The target, a DUF3052 domain-containing protein from Deinococcus, poses a problem of mixed chemistry. Its site combines strands rich in nonpolar side chains with a helix bearing both positive and negative charges, and the binder, an antibody Fv, faces both surfaces. All structures and outcomes here come from computation, and no affinity has been measured.

Target: MHLKPELRIQVFGEPQPTPEEHITGNTTADPDAVVAHAHNQQELEALLPDLRGAIKKNTLIWLLYPKGNKAFHRDTIHTFMRTQGLQGTSMISVDKIWSAMRFKMLD

Starting design: VH: QVQLVQSGAEVKKPGSSVKVSCKASGYNFASHQNHWVRQAPGQGLEWMGVIYAKYDITDYNQRFKGRVTITADESTSTAYMELSSLRSEDTAVYYCAREDDDEDYFDYWGQGTLVTVSS VL: DIVMTQTPLSLSVTPGQPASISCRSSRSFPLFFLILGVHWYLQKPGQSPQLLIYKDDDRAIGVPDRFSGSGSGTDFTLKISRVEAEDVGVYYCSQILLNSFTFGQGTKLEIK

Predicted structure:
């Protein structure tokens, strides 16, 4: 009679999850997944050092970014993250405001 | 008109490989995610993987790890799915499908390709 | 293991009567920010699947308004207000779960 462990998630940027959302924000050590929110390139660059300190080989890495920003969109994000050793592996629409991109570490 | 046209039915022996093609027309092929889904006789739908040519993205259902390879030829707007080390349980209809603008749903599907694996 | 569970697996409906299909995600969380809506497909006999409802409650192009979707969290429902003969087929729900697309087992709808 054993329950599967819940995934531990560390959330970067705004919005942060509420207690009802079953997510342990920045209190999770050694997360299974990281979820980052960035509204623009400056926010993305600011969160990267802490995000990189939190991820390991098998960590799920998701970046949420706003729709409709001509200066900060999936093309610019994918190109920039590749220069940072992070390869896009999935792209999805979250809702009317947010899109998301999954990354893995390049070897 | 958006269309996805797949190659014809195939009969294969166990241990061989099959490569199914999916030719897209009526949209910018490289700018959409192209998925493969299979359906065994009398069974449900099973996602196999995706290719997003513009971004050099491929990803696979781990159930098929090491056996499935998805590729694309942008000049012909054609996706390919190759399944190796075929078994009798790989007998299925194989579909390609287009994802609508990164929305995680499939708005257009190919006609399906029956692959029969028999001794 | 993340699964989408549909109930019922089979439905026999008198024409003109309503039908309801449930889809439940077995997800134990924690990707609330990435838990997307459920999508519904209809596979008519001998045909490829076709998109019916996306993002829980939006109808695909050409889908009649007798089809509606609802739900939240892990529980989602497809309703047909008045079943017609053309509605026969297998209904599938789907969701992206942990970077994998997952389908329910399917619900076969037949006319009584």
């Amino acid at each position: 009679m054993h329950l599967k462990p819940e995934l531990r998630i560390q959330v970067f940027g705004e919005p942060q999850p509420t207690p009802e959302e079953h997510i342990t924000g920045n209190t999770t050590a050694d997360p299974d997944a990281v979820v980052a929110h960035a509204h623009n390139q400056q926010e993305l660059e600011a969160l990267l050092p802490d995000l990189r300190g939190a991820i390991k080989k098998n960590t799920l890495i998701w970046l949420l970014y706003p729709k409709g920003n001509k200066a900060f969109h999936r093309d610019t994000i994918h190109t920039f993250m590749r220069t940072q050793g992070l390869q896009g592996t999935s792209m999805i629409s979250v809702d009317k405001i947010w899109s998301a991109m999954r990354f893995k570490m390049l070897d | 008109q958006v269309q996805l046209v797949q190659s014809g039915a195939e009969v294969k022996k166990p241990g061989s490989s099959v490569k199914v093609s999916c030719k897209a027309s009526g949209y910018n092929f490289a700018s959409h995610q192209n998925h493969w889904v299979r359906q065994a006789p009398g069974q449900g739908l099973e996602w196999m993987g995706v290719i997003y040519a513009k971004y050099d993205i491929t990803d696979y259902n781990q159930r098929f790890k090491g056996r499935v390879t998805i590729t694309a030829d942008e000049s012909t707007s054609t996706a390919y799915m190759e399944l190796s080390s075929l078994r009798s349980e790989d007998t299925a209809v194989y579909y390609c499908a287009r994802e609508d603008d990164d929305e995680d749903y499939f708005d257009y599907w190919g006609q399906g390709t029956l692959v029969t694996v028999s001794s | 293991d993340i699964v989408m569970t549909q109930t019922p697996l089979s439905l026999s409906v008198t024409p003109g009567q309503p039908a309801s299909i449930s889809c439940r995600s077995s997800r134990s969380f924690p990707l609330f920010f990435l838990i997307l809506g459920v999508h519904w497909y209809l596979q008519k006999p001998g045909q490829s699947p076709q998109l019916l409802i996306y993002k829980d409650d939006d109808r695909a192009i050409g889908v009649p308004d007798r089809f509606s979707g609802s739900g939240s969290g892990t529980d989602f429902t497809l309703k047909i207000s008045r079943v017609e003969a053309e509605d026969v087929g297998v209904y599938y729900c789907s969701q992206i779960l942990l970077n994998s697309f997952t389908f329910g087992q399917g619900t076969k709808l037949e006319i009584k």

H: and L: mark the binder's heavy and light chains, and unprefixed residues belong to the target. Numbering runs sequentially along each chain. The parent is the best design so far.

## Trial 1: H:55, L:32

With H:tyrosine 55 changed to leucine and L:phenylalanine 32 to glycine, predicted binding stays about level. Of the tyrosine's contacts with Arg74, Asp75, His78 and Met91, leucine keeps only His78, and glycine gives up His22 and Ile23. The pose shifts, and new hydrogen bonds to Arg74 and Asp75 may compensate. The starting design remains the parent.

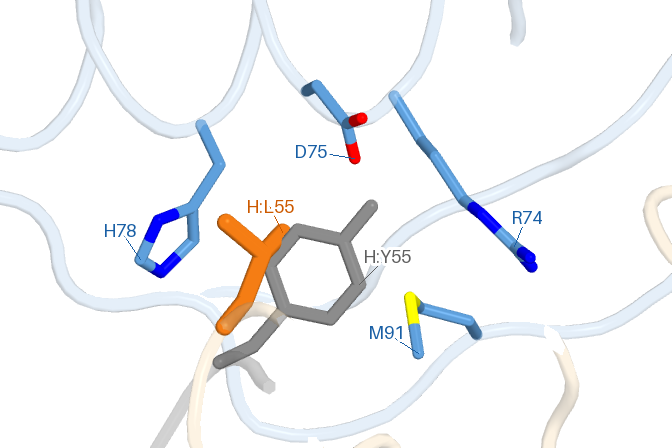
H:tyrosine 55 to leucine beside Arg74, Asp75, His78 and Met91, with the old side chain gray, the new one orange and the target blue. Here and below, any dashes link polar atoms that lie close in one sampled model; the text follows the consensus of the predictions, so the two can differ.

## Trial 2: H:55, H:104

One would expect the variant with H:tyrosine 55 to phenylalanine and H:aspartate 104 to asparagine to bind far more tightly. Phenylalanine loses the hydrogen bond to Asp75 but still lies against it and His78. Where aspartate made no steady contact, asparagine hydrogen-bonds to the Ser93 backbone, plausibly because its amide can act as a donor. Credit cannot be divided, and both mutations carry forward.

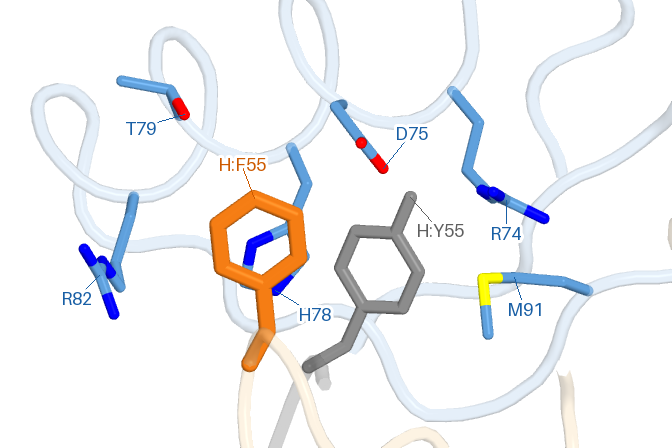
H:tyrosine 55 to phenylalanine near Arg74, Asp75, His78 and Met91.

## Trial 3: H:102

Modeled here is H:aspartate 102 to leucine, which appears to impair binding. Leucine still touches Arg74, but the salt bridge goes, as does the backbone hydrogen bond with Ser93. Nonpolar contact seems a poor substitute for charge pairing here. The parent stays.

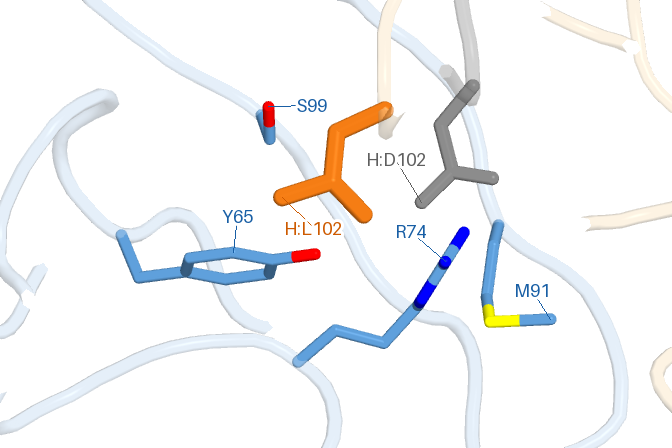
H:aspartate 102 to leucine near Arg74 and Met91.

## Trial 4: L:35, L:36

L:isoleucine 35 to methionine with L:leucine 36 to isoleucine leaves predicted binding essentially as it is. L:35 still only grazes Val94 and L:36 still rests against it, as suits conservative nonpolar swaps. Neither is kept.

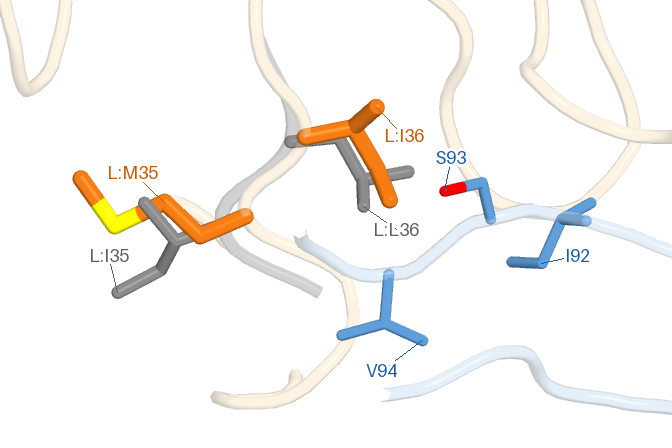
L:isoleucine 35 to methionine and L:leucine 36 to isoleucine near Ile92 and Val94.

## Trial 5: H:52

For H:tyrosine 52 to methionine, the prediction is improved binding. Methionine gives up hydrogen bonds to Arg74 and Asp75 and keeps the Met91 contact. Nearby, H:Phe55 gains Arg74, Met91 and a backbone hydrogen bond to Gln87, so the slimmer, flexible side chain may let the loop settle closer. This becomes the parent.

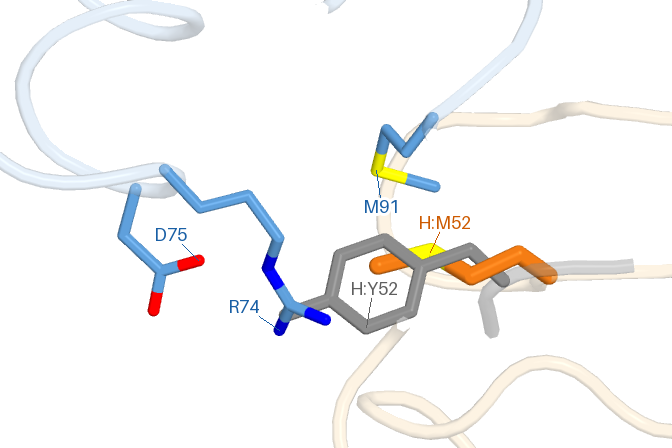
H:tyrosine 52 to methionine near Arg74, Asp75 and Met91.

## Trial 6: L:31

L:leucine 31 to tyrosine is predicted to be roughly affinity-neutral. The side chain trades Ile9 for Glu21, and L:Phe33 loses Trp62. The position seems to tolerate a larger residue without profiting from it. The parent stays.

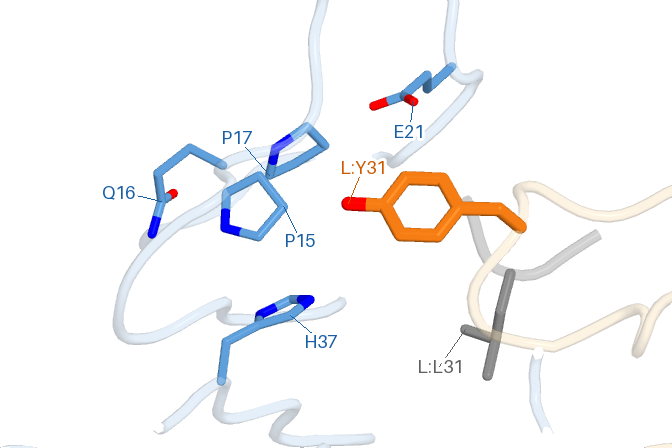
L:leucine 31 to tyrosine near Pro17 and Glu21, with the old binder laid onto the new pose.

## Trial 7: H:31

Following H:serine 31 to leucine, the binder is expected to bind far less tightly. Serine hydrogen-bonds to Arg74 through its backbone, which leucine could in principle also do. Crowding is a possible cause, but the variant cannot be placed reliably, so its contacts offer no explanation. It is dropped.

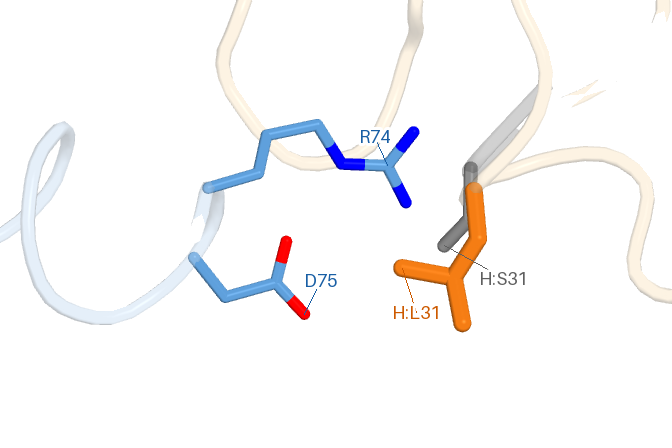
H:serine 31 to leucine near Arg74 and Asp75.

## Trial 8: H:54, L:98, L:99

One would expect weaker binding from H:lysine 54 to phenylalanine, L:leucine 98 to methionine and L:asparagine 99 to histidine together. Phenylalanine spreads across the helix and Met91, methionine reaches Trp62 and Arg102, and histidine keeps the Ser90 hydrogen bond. However, the Asp75 salt bridge disappears, and H:Gln33 and H:Met52 leave Met91, losses that may outweigh the new packing. The parent stays.

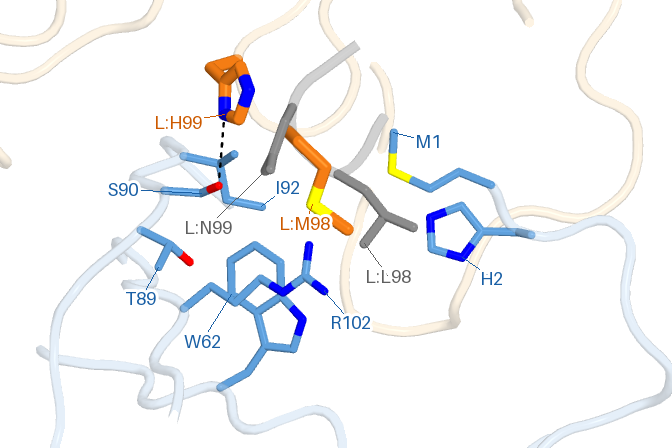
L:leucine 98 to methionine and L:asparagine 99 to histidine near Trp62, Ser90 and Arg102.

## Trial 9: H:33, L:29, L:98

Modeled together, H:glutamine 33 to phenylalanine, L:phenylalanine 29 to isoleucine and L:leucine 98 to phenylalanine appear to impair binding severely. H:Phe33 touches Met91 but cannot hydrogen-bond to its backbone as glutamine does. L:29 loses a marginal contact with Lys4, and L:Phe98 reaches Leu60. The pose shifts and H:Asp102 loses its Arg74 salt bridge. No single mutation can be blamed, and none is kept.

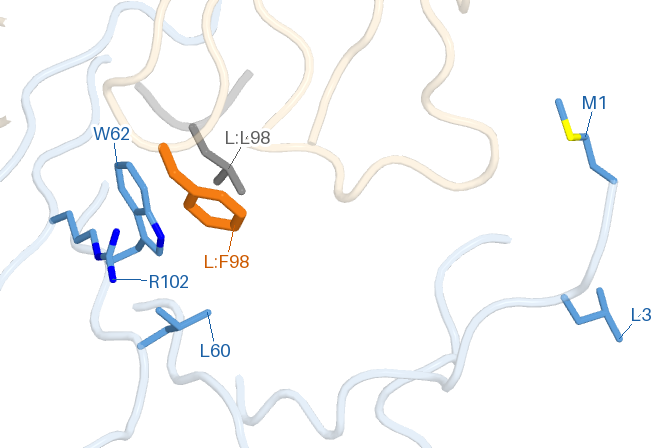
L:leucine 98 to phenylalanine near Leu60, Trp62 and Arg102.

## Trial 10: L:32, L:35, L:96

L:phenylalanine 32 to tryptophan, L:isoleucine 35 to asparagine and L:isoleucine 96 to lysine together strengthen predicted binding. The larger ring keeps Val11 and Pro17 and exchanges Glu21 for nonpolar Ile23 and Val35. Asparagine makes no steady contact where isoleucine grazed Val94. Lysine turns a faint touch on Ile92 into packing and hydrogen-bonds to the Met91 backbone. Either tryptophan or lysine could account for the gain, and all three mutations carry forward.

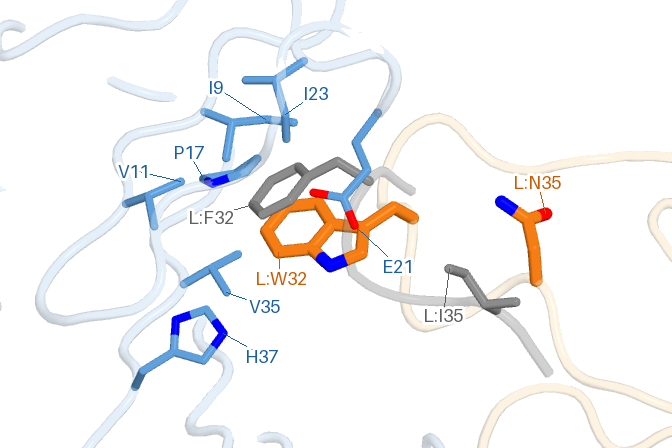
L:phenylalanine 32 to tryptophan and L:isoleucine 35 to asparagine, with Val11, Pro17, Ile23 and Val35.

## Trial 11: L:96

For L:lysine 96 to proline, the prediction is greatly impaired binding. The contacts with Met91 and Ile92 vanish, and H:Asp102 loses its Arg74 salt bridge. This suggests that lysine's reach and donor group matter, although proline may also distort the loop. The parent stays.

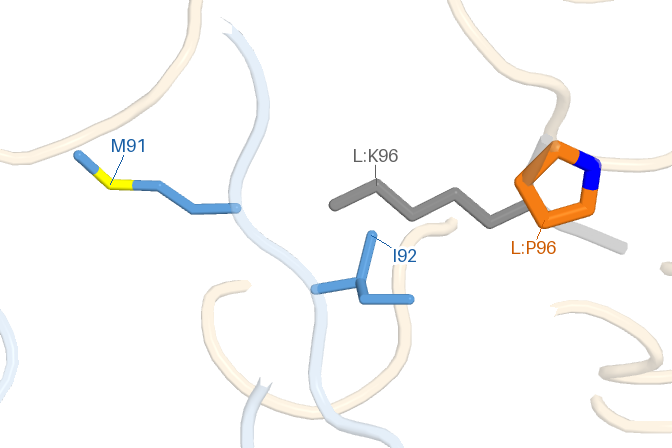
L:lysine 96 to proline beside Met91 and Ile92.

## Trial 12: L:32, L:34, L:58

L:tryptophan 32 to methionine, L:leucine 34 to phenylalanine and L:aspartate 58 to tyrosine are jointly predicted to reduce affinity. Methionine abandons the ring's nonpolar patch for His22, and L:34 moves from Trp62 to Leu64, Val94 and Ala100. Tyrosine replaces a salt bridge to the target's Lys96 with a hydrogen bond. The pose also shifts, so the cause is unclear. None is kept.

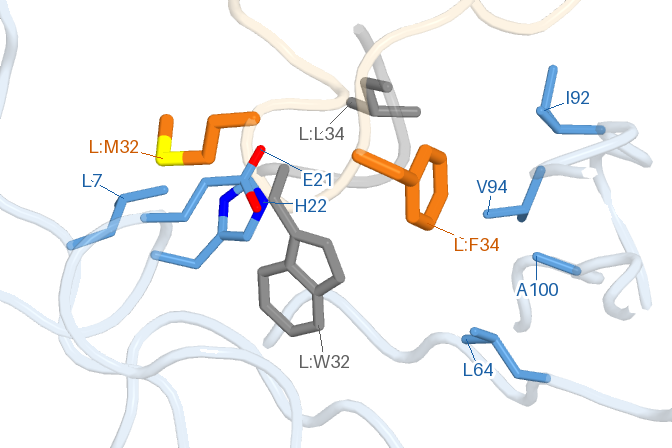
L:tryptophan 32 to methionine and L:leucine 34 to phenylalanine near His22, Leu64 and Val94, with the old binder laid onto the new pose.

## Trial 13: H:52, L:31, L:96

Following H:methionine 52 to leucine, L:leucine 31 to proline and L:lysine 96 to glutamine, the binder is expected to bind less tightly. Leucine keeps Met91, while proline trades Leu7 and Ile9 for Leu3. The shorter glutamine only brushes Met91 and Ile92, and its missing hydrogen bond may contribute to the loss. The parent stays.

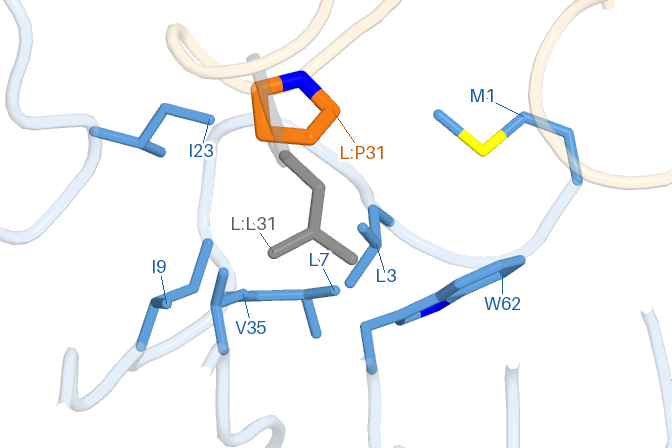
L:leucine 31 to proline near Leu3, Leu7 and Ile9.

## Trial 14: H:102, L:32, L:33

One would expect H:aspartate 102 to glutamine, L:tryptophan 32 to leucine and L:phenylalanine 33 to valine to weaken binding. Neutral glutamine loses the Arg74 salt bridge, and leucine merely skims Glu20. Valine keeps Val35 and Trp62 but no longer reaches Leu64, Val94 or Ala100. Lost charge and lost aromatic bulk could both contribute. The variant is dropped.

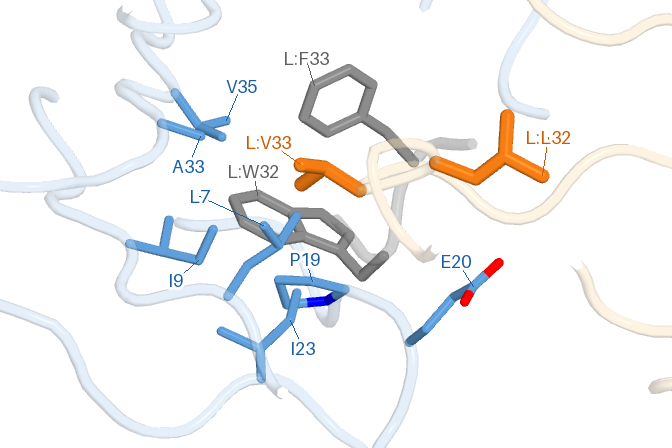
L:tryptophan 32 to leucine and L:phenylalanine 33 to valine near Glu20, Ile23 and Val35, with the old binder laid onto the new pose.

## Trial 15: H:55, L:58

Modeled as a pair, H:phenylalanine 55 to leucine and L:aspartate 58 to serine appear to impair binding greatly. Leucine keeps Arg74, His78 and Gln87 but loses Met91. Serine forfeits the salt bridge to the target's Lys96, and H:Asp102 loses its own to Arg74. Since leucine is tolerated in trial 1, albeit in another background, the lost charge pairs may matter more. The parent stays.

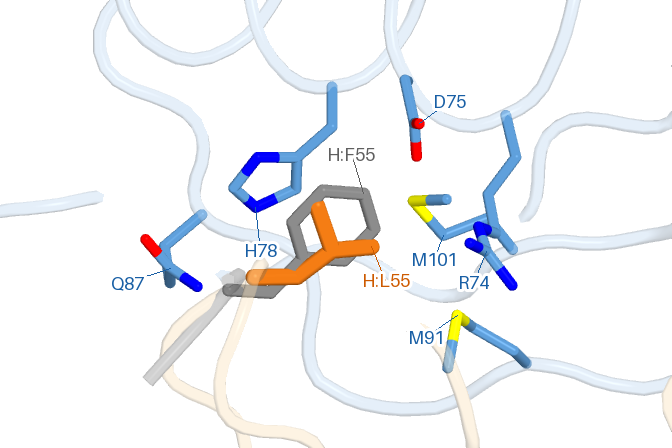
H:phenylalanine 55 to leucine near Arg74, His78, Gln87 and Met91.

## Trial 16: H:54, H:55

H:lysine 54 to tyrosine with H:phenylalanine 55 to threonine sharply weakens predicted binding. Tyrosine offers Asp75 a hydrogen bond in place of a salt bridge, the small threonine retains only His78, and H:Gln33 lets go of Met91. Charge and coverage fall together, so their effects cannot be separated. Neither is kept.

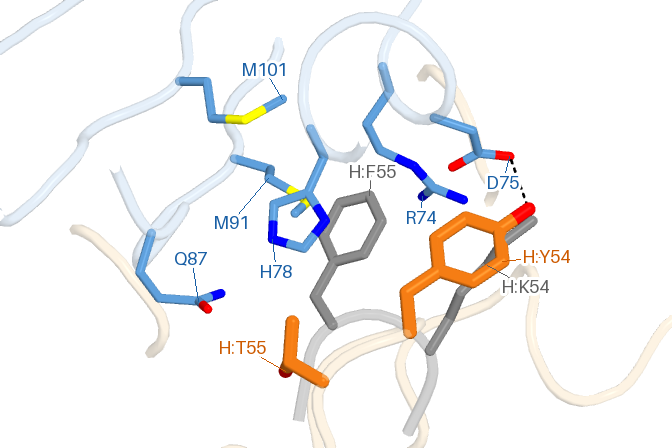
H:lysine 54 to tyrosine and H:phenylalanine 55 to threonine near Arg74, Asp75, His78 and Met91.

## What the target wants

The best design comes from trial 10, with a confidently modeled interface and far better predicted binding than the start. It gains H:Met52, H:Phe55, H:Asn104, L:Trp32, L:Asn35 and L:Lys96.

Final design: VH: QVQLVQSGAEVKKPGSSVKVSCKASGYNFASHQNHWVRQAPGQGLEWMGVIMAKFDITDYNQRFKGRVTITADESTSTAYMELSSLRSEDTAVYYCAREDDDENYFDYWGQGTLVTVSS VL: DIVMTQTPLSLSVTPGQPASISCRSSRSFPLWFLNLGVHWYLQKPGQSPQLLIYKDDDRAIGVPDRFSGSGSGTDFTLKISRVEAEDVGVYYCSQKLLNSFTFGQGTKLEIK

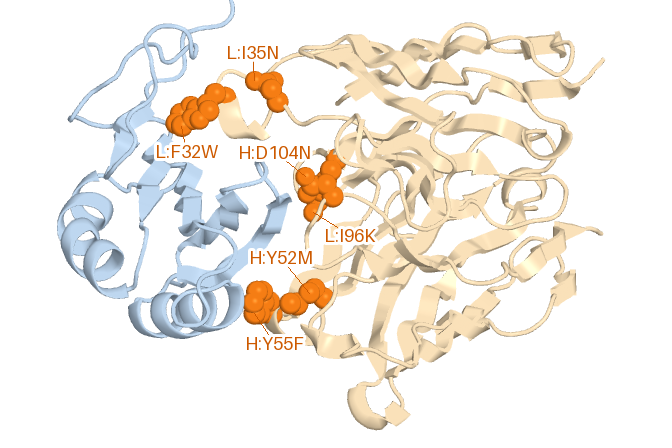
The final complex, with the target pale blue, the binder pale orange and side chains that differ from the start as orange spheres.

The predictions favor hydrogen-bonding side chains along the target's exposed strand backbone: H:Gln33 and L:Lys96 at Met91, and H:Asn104 at Ser93. They favor opposite charges, with H:Asp102 facing Arg74, H:Lys54 facing Asp75 and L:Asp58 facing the target's Lys96. Packing comes from flexible H:Met52 on Met91, H:Phe55 against the helix, and large rings at L:32 and L:33 over the nonpolar surface around Val35 and Trp62. Many of these preferences rest on combined mutations.

Single mutations give the clearest warnings: leucine at H:31 or H:102, and proline at L:96. More broadly, the predictions disfavor trading salt bridges or bonds to the target's backbone for extra nonpolar contact.